Interviewer: The starting design is a 63-residue minibinder with this sequence: QIPPPFTPEEEAEFQRLMRKYIAAIDKAEPESEGDYQGGFTPEERAAFNAYVARDSALRRLAQ

Its target is a bacterial molybdopterin adenylyltransferase: MEIAVLTSSDRCSKGEAEDVSGRLISEMIKTIGARTAAYDIVPDELAAIKEKLLHYCDQLAVNVVLTTGGTGFSGRDVTPEATAQVIERNIPGLPELMRAEGLKKTKKAVLSRGIAGIRKNTIIINLPGSPKAVKENLEAILDLIPHSLEMLKGGGH

Backbone model:
Amino acid sequence: MEIAVLTSSDRCSKGEAEDVSGRLISEMIKTIGARTAAYDIVPDELAAIKEKLLHYCDQLAVNVVLTTGGTGFSGRDVTPEATAQVIERNIPGLPELMRAEGLKKTKKAVLSRGIAGIRKNTIIINLPGSPKAVKENLEAILDLIPHSLEMLKGGGH
Amino acid sequence: QIPPPFTPEEEAEFQRLMRKYIAAIDKAEPESEGDYQGGFTPEERAAFNAYVARDSALRRLAQ
């Protein structure tokens, strides 16, 4: 199982902050037998995010893309919009489960704008930016990823 | 500094520290920056921060 990690952060891309969340994702996915096939840090810009998502789906053809960052309310928070322009089908249950599990810990979980969807044979899932929120959200859905890929492949015959 | 790629030994130590960090997150107080590192010794905290910075720099250079 091949997973790409994409961090959207102006500060991380400029070297003004370091990306704990992206590295944390790379460690957590090992529990489902996945490896990090690609890992990039891009600014909070729609074109930069979209370019990487297309590259992962269309050229690298990874099984999953996990994004971190850009799911808040800032005018620079555009990861869901970039993702929406790339996916062909929506998977609304994944972000719903992540928000439902997050709600058990904080009402702020309802403020995440993350989405999930399918492009070709790749599943794209938006995660929040903070290491704690990433851990909590990813834990909520991590065990569903292998079955989701089976459903995607089985549907393709 | 332009950092070198991680050796297998350095990668293993970074992974060990990252797993320790992940285990500590559940015990962290909300909004407490650096509290995620409260389970680290001072040496582990310094090493973790250095590894994260080095890894981020390598990711920027690879693009």

How does the binder sit?

Designer: All structures and binding changes here are computed, with no laboratory measurement. Two binder helices meet the target. On the first, M18, Y21, I22 and I25 cover a nonpolar patch around target V20, L24 and P131, while R19 and D26 form salt bridges with target E27 and K135. On the second, V52, S56, R59 and R60 reach the target's E18–D19 loop and nearby residues, including Y39 and I41.

Interviewer: We'll call the best design so far the parent. Binder D26 pairs with target K135 but lies near target E139, another negative charge. Would you expect D26→H to destabilise the complex?

Designer: Yes, it is predicted to be less stable. H26 only grazes target K132. Losing the salt bridge probably costs more than easing the repulsion gains.

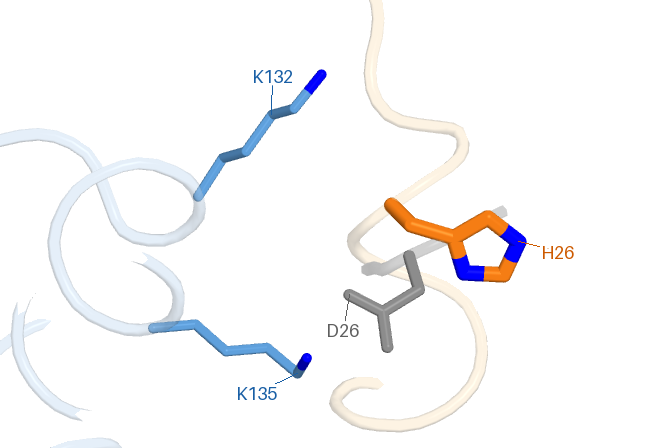
D26→H beside target K132 and K135, with the old side chain gray, the new one orange and target residues blue. The close-ups each come from a single predicted structure, whose polar contacts are dashed; the discussion ignores those that don't recur across predictions.

Interviewer: Take M18→E + Y21→I + I25→Q + Y36→E. The first three positions cover the nonpolar patch, and Y36 leans on target K132. Is predicted affinity better than the parent's?

Designer: No, far poorer, and the binder cannot be placed reliably. Making a hydrophobic face more polar is a plausible cause, though no single swap can be blamed.

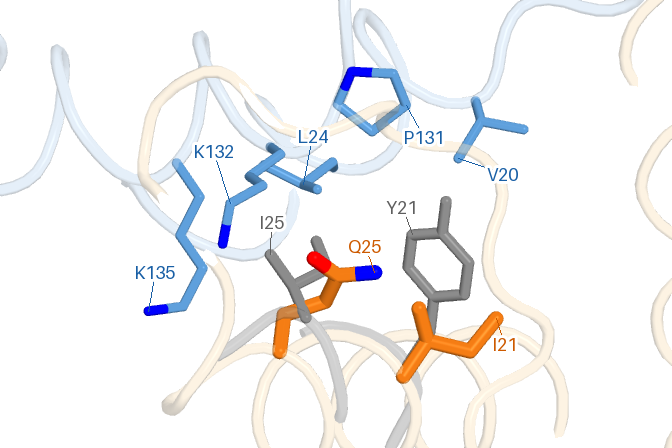
I25→Q and Y21→I, laid onto the parent's pose, with target V20, L24, P131, K132 and K135.

Interviewer: In what direction, if any, would M18→L + I25→Q + V52→Y + R60→N move binding? Besides the patch contacts, V52 touches target E18 and V20, and R60 meets target C12, G15 and E18.

Designer: Sharply downward in the prediction, with no dependable pose. Tyrosine may crowd the target's loop, and asparagine cannot keep arginine's salt bridge, but the swaps' effects can't be separated.

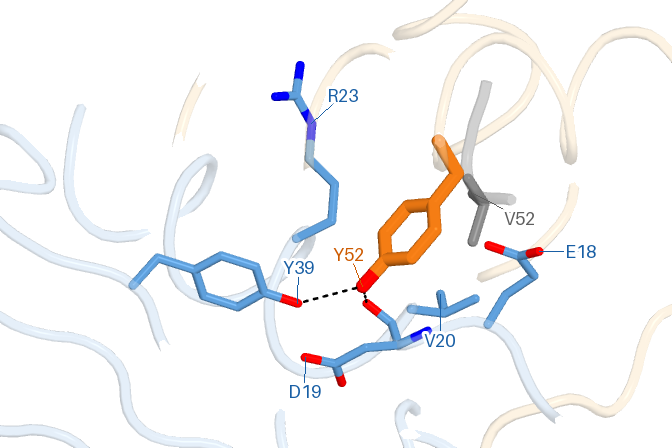
V52→Y with target E18, D19, V20, R23 and Y39.

Interviewer: Binder Q63 hydrogen-bonds to the backbone of target I41. Suppose Q63→N were introduced. What would happen to binding?

Designer: Little change is predicted, so the parent stays. The shorter N63 makes no lasting contact, suggesting that this terminal bond adds little.

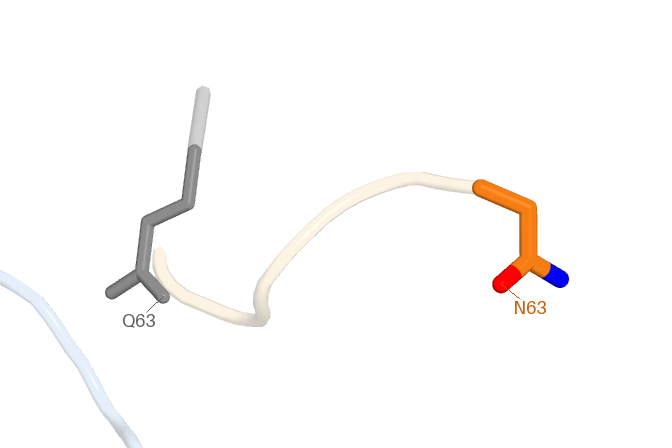
Q63→N, with the old binder laid onto the new pose.

Interviewer: Binder F48 just brushes target V20. Is the F48→Y mutant a stronger binder in the prediction?

Designer: No, it is modelled as far weaker, with its placement uncertain. So slight a contact doesn't explain that. Perhaps the added hydroxyl disturbs the binder's own packing.

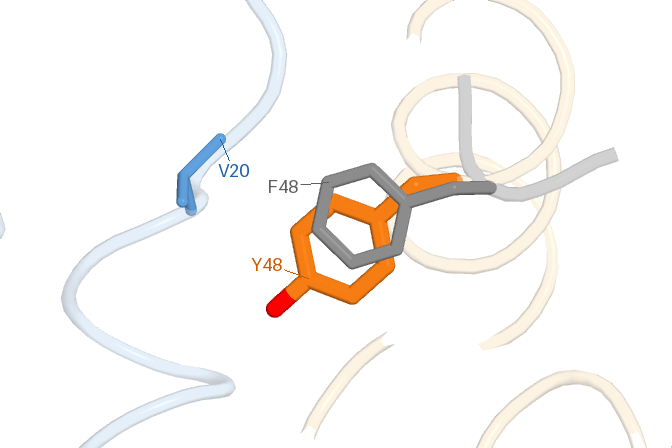
F48→Y beside target V20.

Interviewer: Binder K27 has no consistent target contact. Is K27→R likely to reinforce the interaction?

Designer: No, the prediction leaves it as is, and the swap isn't kept. R27 also stays clear of the target. Elsewhere, R59 gains a hydrogen bond to target S26 and M18 loses touch with target E27, without evident net effect.

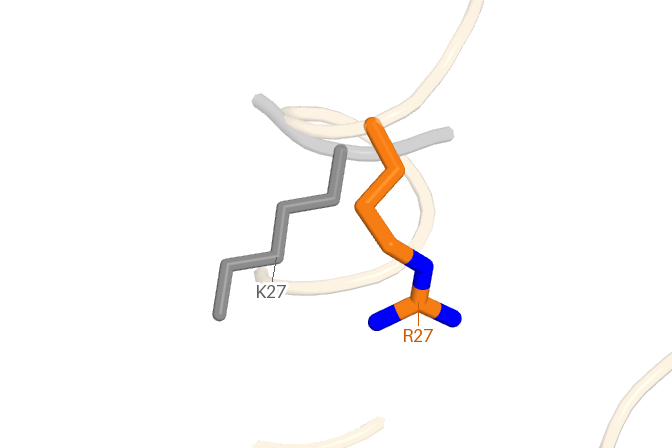
K27→R on the binder.

Interviewer: S32, in the binder's loop, also lacks a regular partner. Would you expect S32→K to destabilise the complex?

Designer: No, the complex is predicted to be stabilised, and this mutant becomes the parent. K32 merely skims target K132, a like charge, so the contacts don't explain the gain.

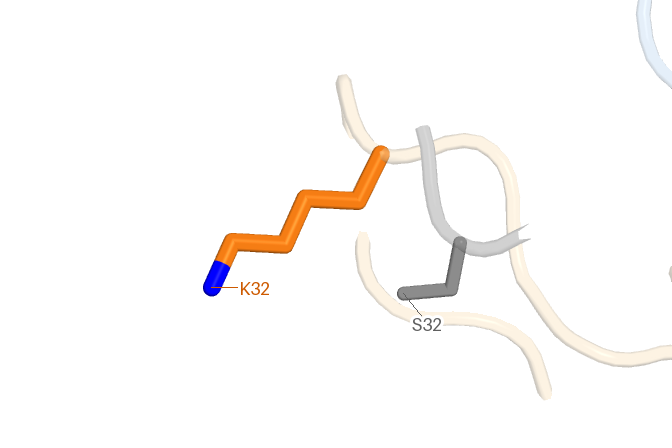
S32→K, with the old binder laid onto the new pose.

Interviewer: Binder S56 hydrogen-bonds to target E18 and the backbone of target D19. Does S56→T give better predicted affinity?

Designer: No, much poorer. T56 loses both bonds and rests against target Y39, while R19 loses its salt bridge to target E27. In this parent, the extra methyl group may shift how the binder sits.

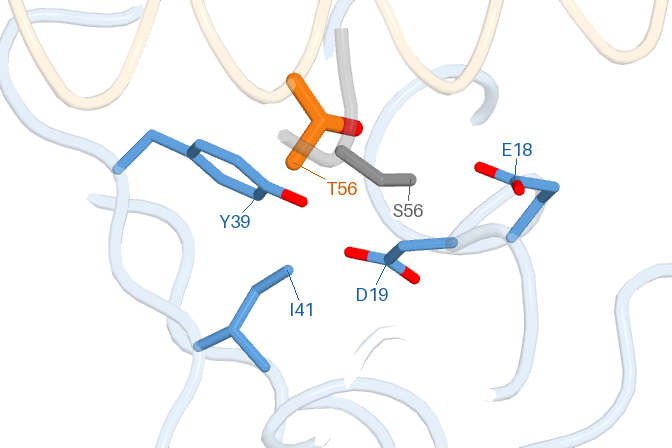
S56→T with target E18, D19, Y39 and I41.

Interviewer: Consider M18→V + Y21→I + D55→Y + R59→Q. M18 and Y21 cover the patch, D55 pairs with target R23, and R59 lies against target Y39 and I41. Which way, if any, would binding move?

Designer: Steeply downward, by the prediction. V18 no longer reaches target L24, I21 loses target V20 and P131, and Q59 keeps only target Y39. Y55 trades the salt bridge for contacts with target R23 and S26. Thinner coverage of the patch could contribute, though nothing isolates it.

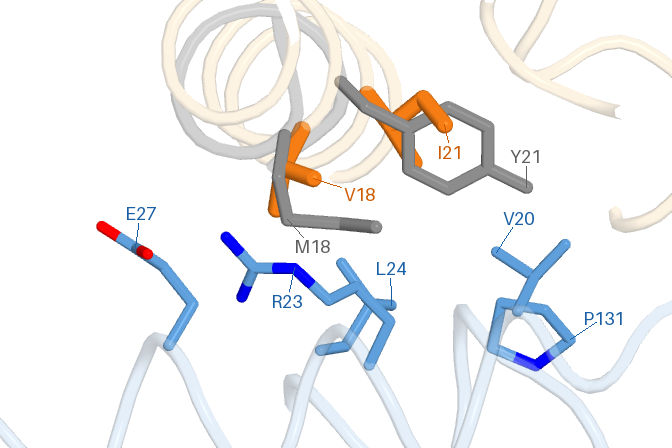
M18→V and Y21→I with target V20, R23, L24, E27 and P131.

Interviewer: Binder Y51 makes no sustained contact with the target. Suppose Y51→F were introduced. What would happen?

Designer: Predicted binding would weaken greatly. F51 doesn't engage the target either, yet M18 and R19 lose their contacts with target E27. The hydroxyl may help hold the binder's helices in position.

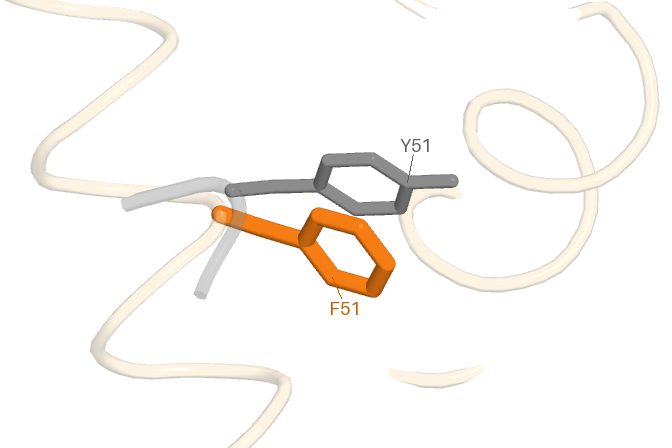
Y51→F on the binder.

Interviewer: Now Q15→E + D26→S + S56→T + L58→R. In this parent, Q15 touches target E27, D26 pairs with target K135, S56 bonds to target E18 and D19, and L58 has no regular partner. Is this mutant predicted to bind more strongly?

Designer: Yes, it is modelled as stronger, and all four swaps enter the parent. E15 forms a salt bridge with target K30, despite lying near target E27. S26 hydrogen-bonds to target K135 without putting a negative charge near target E139. T56 touches target E18 and keeps the backbone bond to target D19, while R58 stays free. Better charge matching may help, but credit belongs to the set. T56 is harmful alone, so its effect seems to depend on context.

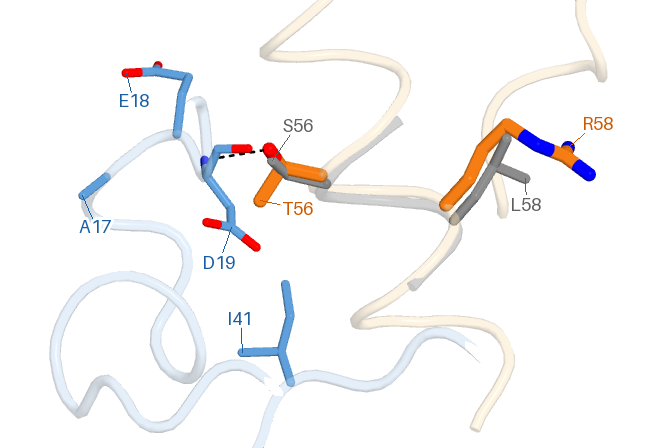
S56→T and L58→R with target A17, E18, D19 and I41.

Interviewer: Binder A28 makes a backbone hydrogen bond to target K132. Is A28→S likely to reinforce the interaction?

Designer: No, it is expected to stay as is, so alanine remains. S28 makes the same bond, as one might expect when the backbone supplies it.

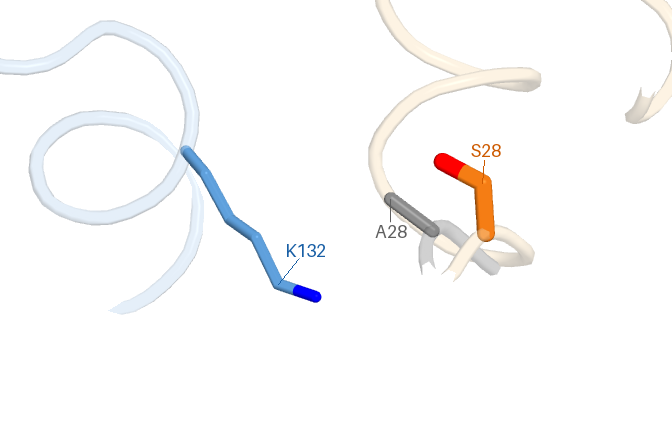
A28→S beside target K132.

Interviewer: Binder E11 and D55 pair with target R23, Y21 covers target V20, L24 and P131, and F48 grazes target V20. Would you expect E11→I + Y21→F + F48→Y + D55→P to destabilise the complex?

Designer: Yes, severe destabilisation is predicted, and no trustworthy pose emerges. Both acidic partners of target R23 go, proline can break a helix, and F48→Y already fares badly alone. That leaves the effect of Y21→F unknown.

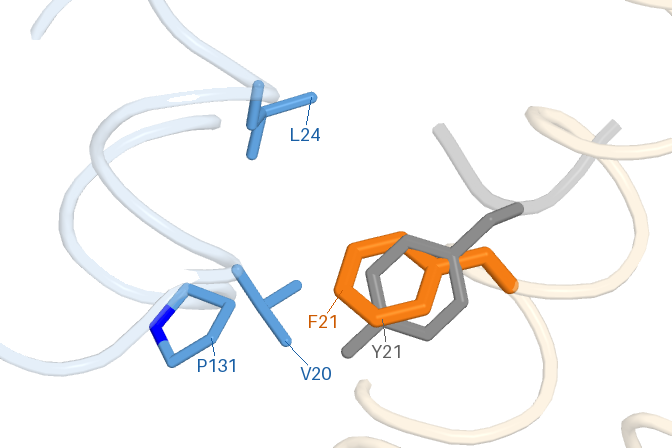
Y21→F with target V20, L24 and P131.

Interviewer: E29 sits in the binder's loop without a persistent target contact. Does E29→P give better affinity in the prediction?

Designer: No, computed affinity is about equal, and the parent stands. P29 finds no partner either, and the loop presumably tolerates its rigidity.

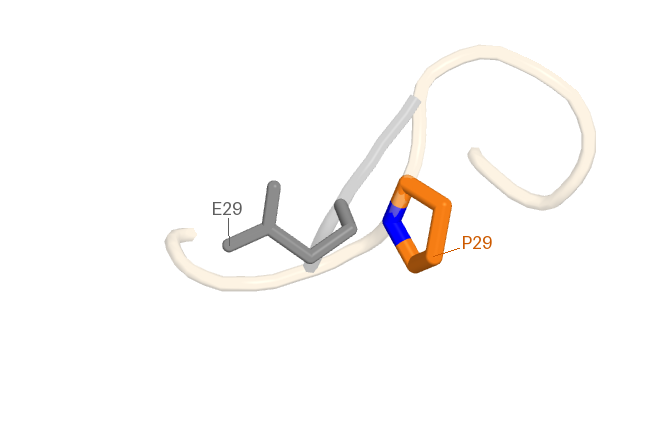
E29→P on the binder.

Interviewer: Binder A62, at the end of the second helix, doesn't regularly touch the target. In what direction, if any, would A62→Q move binding?

Designer: Predicted binding moves far downward. Q62 gains no contact, and A53 loses its contact with target E18. That hardly accounts for so large a drop, so the cause is unclear.

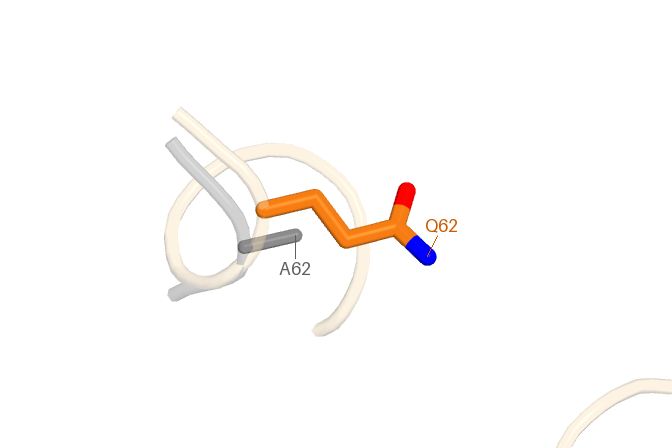
A62→Q, with the old binder laid onto the new pose.

Interviewer: Binder Q37 is another loop residue with no settled target contact. Suppose Q37→L were introduced. What happens to binding?

Designer: It is predicted to improve, making this the new parent. L37 doesn't engage the target itself, but E31 now touches and hydrogen-bonds to target T106, and E15 rests against target E27. Leucine may favor a loop shape that brings E31 into reach.

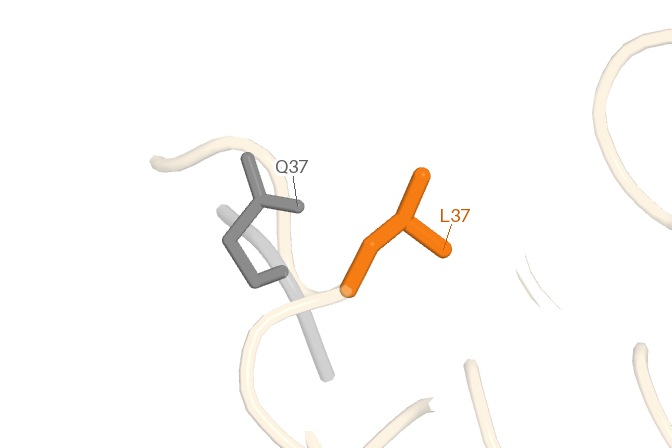
Q37→L on the binder.

Interviewer: Here binder R59 forms a salt bridge with target D19, hydrogen-bonds to target T7 and the target's D40 backbone, and lies against target Y39 and I41. Is the R59→N mutant expected to be a stronger binder?

Designer: No, it is predicted to be much weaker. N59 still touches target Y39 and I41, with a backbone-to-backbone bond to the latter, but arginine's polar contacts vanish. E31 also loses its bond to target T106. Asparagine probably lacks the reach and charge this site favors.

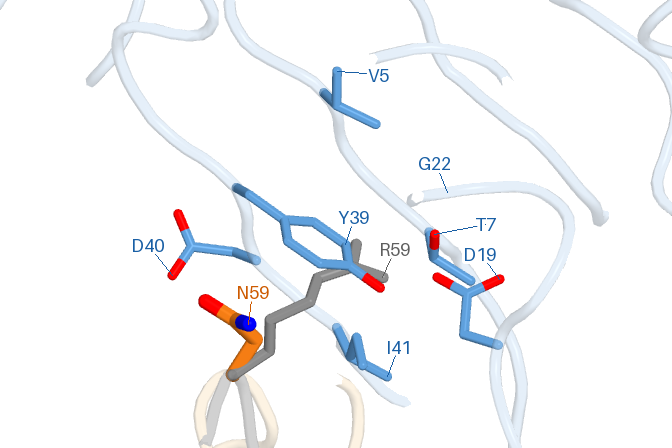
R59→N with target residues including T7, D19, Y39, D40 and I41.

Interviewer: Binder T56 touches target E18 and bonds to the backbone of target D19. Is T56→I likely to reinforce the interaction?

Designer: No, the prediction has it badly undermined, with no reliable placement. Isoleucine is bulkier and has no hydroxyl for that bond. This fits both threonine mutants, since the one that keeps the bond fares well and the one that loses it doesn't.

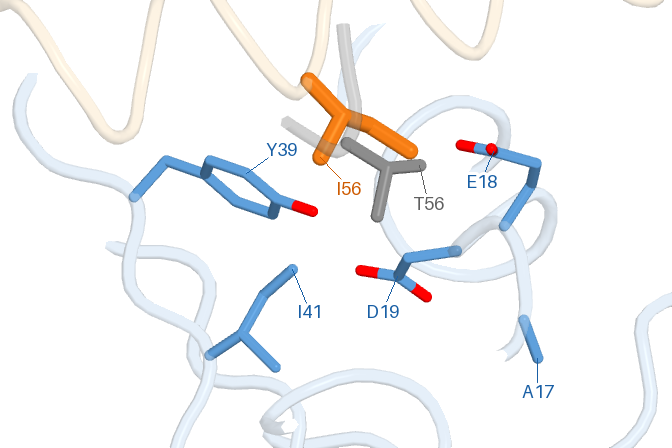
T56→I with target A17, E18, D19, Y39 and I41.

Interviewer: Binder E15 pairs with target K30 while touching the like-charged target E27. Would you expect E15→D to destabilise the complex?

Designer: Yes, lower stability is predicted, so glutamate stays. D15 keeps those contacts and even adds a salt bridge to target R23, but A53 loses target E18. The shorter side chain may pull the binder into a poorer overall fit.

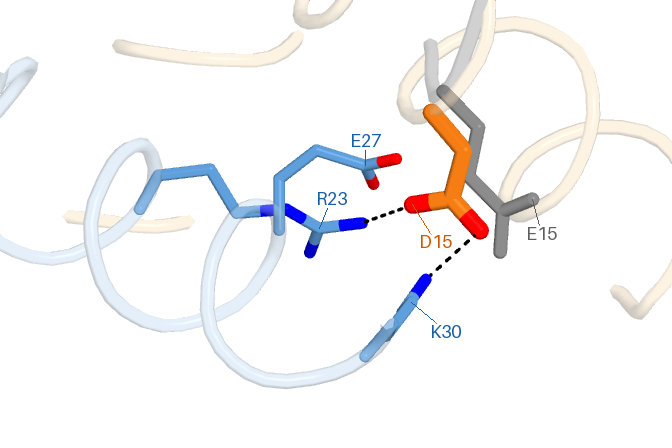
E15→D with target R23, E27 and K30.

Interviewer: Which design comes out best overall?

Designer: The one carrying Q15→E + D26→S + S32→K + Q37→L + S56→T + L58→R. Its interface is confidently modelled, and its predicted binding is far better than the starting design's. Its sequence is: QIPPPFTPEEEAEFERLMRKYIAAISKAEPEKEGDYLGGFTPEERAAFNAYVARDTARRRLAQ

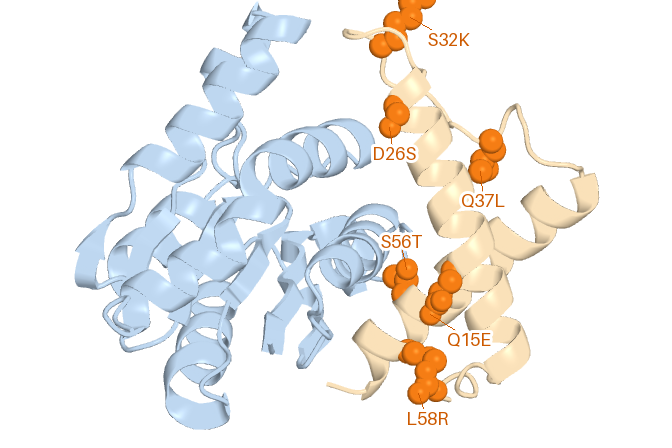
The final complex, with the target pale blue, the binder pale orange and side chains that differ from the start as orange spheres.

Interviewer: So what does this target want from a binder?

Designer: The predictions favor a first helix with large hydrophobic side chains, M18, Y21, I22 and I25, over target V20, L24 and P131, although the evidence comes from contacts and combined swaps. Around them, binder E11, E15 and R19 offer opposite charges to target R23, K30 and E27, respectively. Glutamate is preferred to aspartate at 15, and position 26 suits a small polar residue that can bond to target K135.

On the second helix, they favor a small hydroxyl-bearing residue at 56 that reaches the target's D19 backbone, and arginine at 59 for its length and charge. In the binder's loop, K32 and L37 help, perhaps indirectly.

They argue against shrinking the hydrophobic face or making it polar, and against histidine at 26, isoleucine at 56 or asparagine at 59. They also favor keeping binder F48, Y51 and A62, where a single swap sharply lowers predicted binding despite little or no direct contact with the target.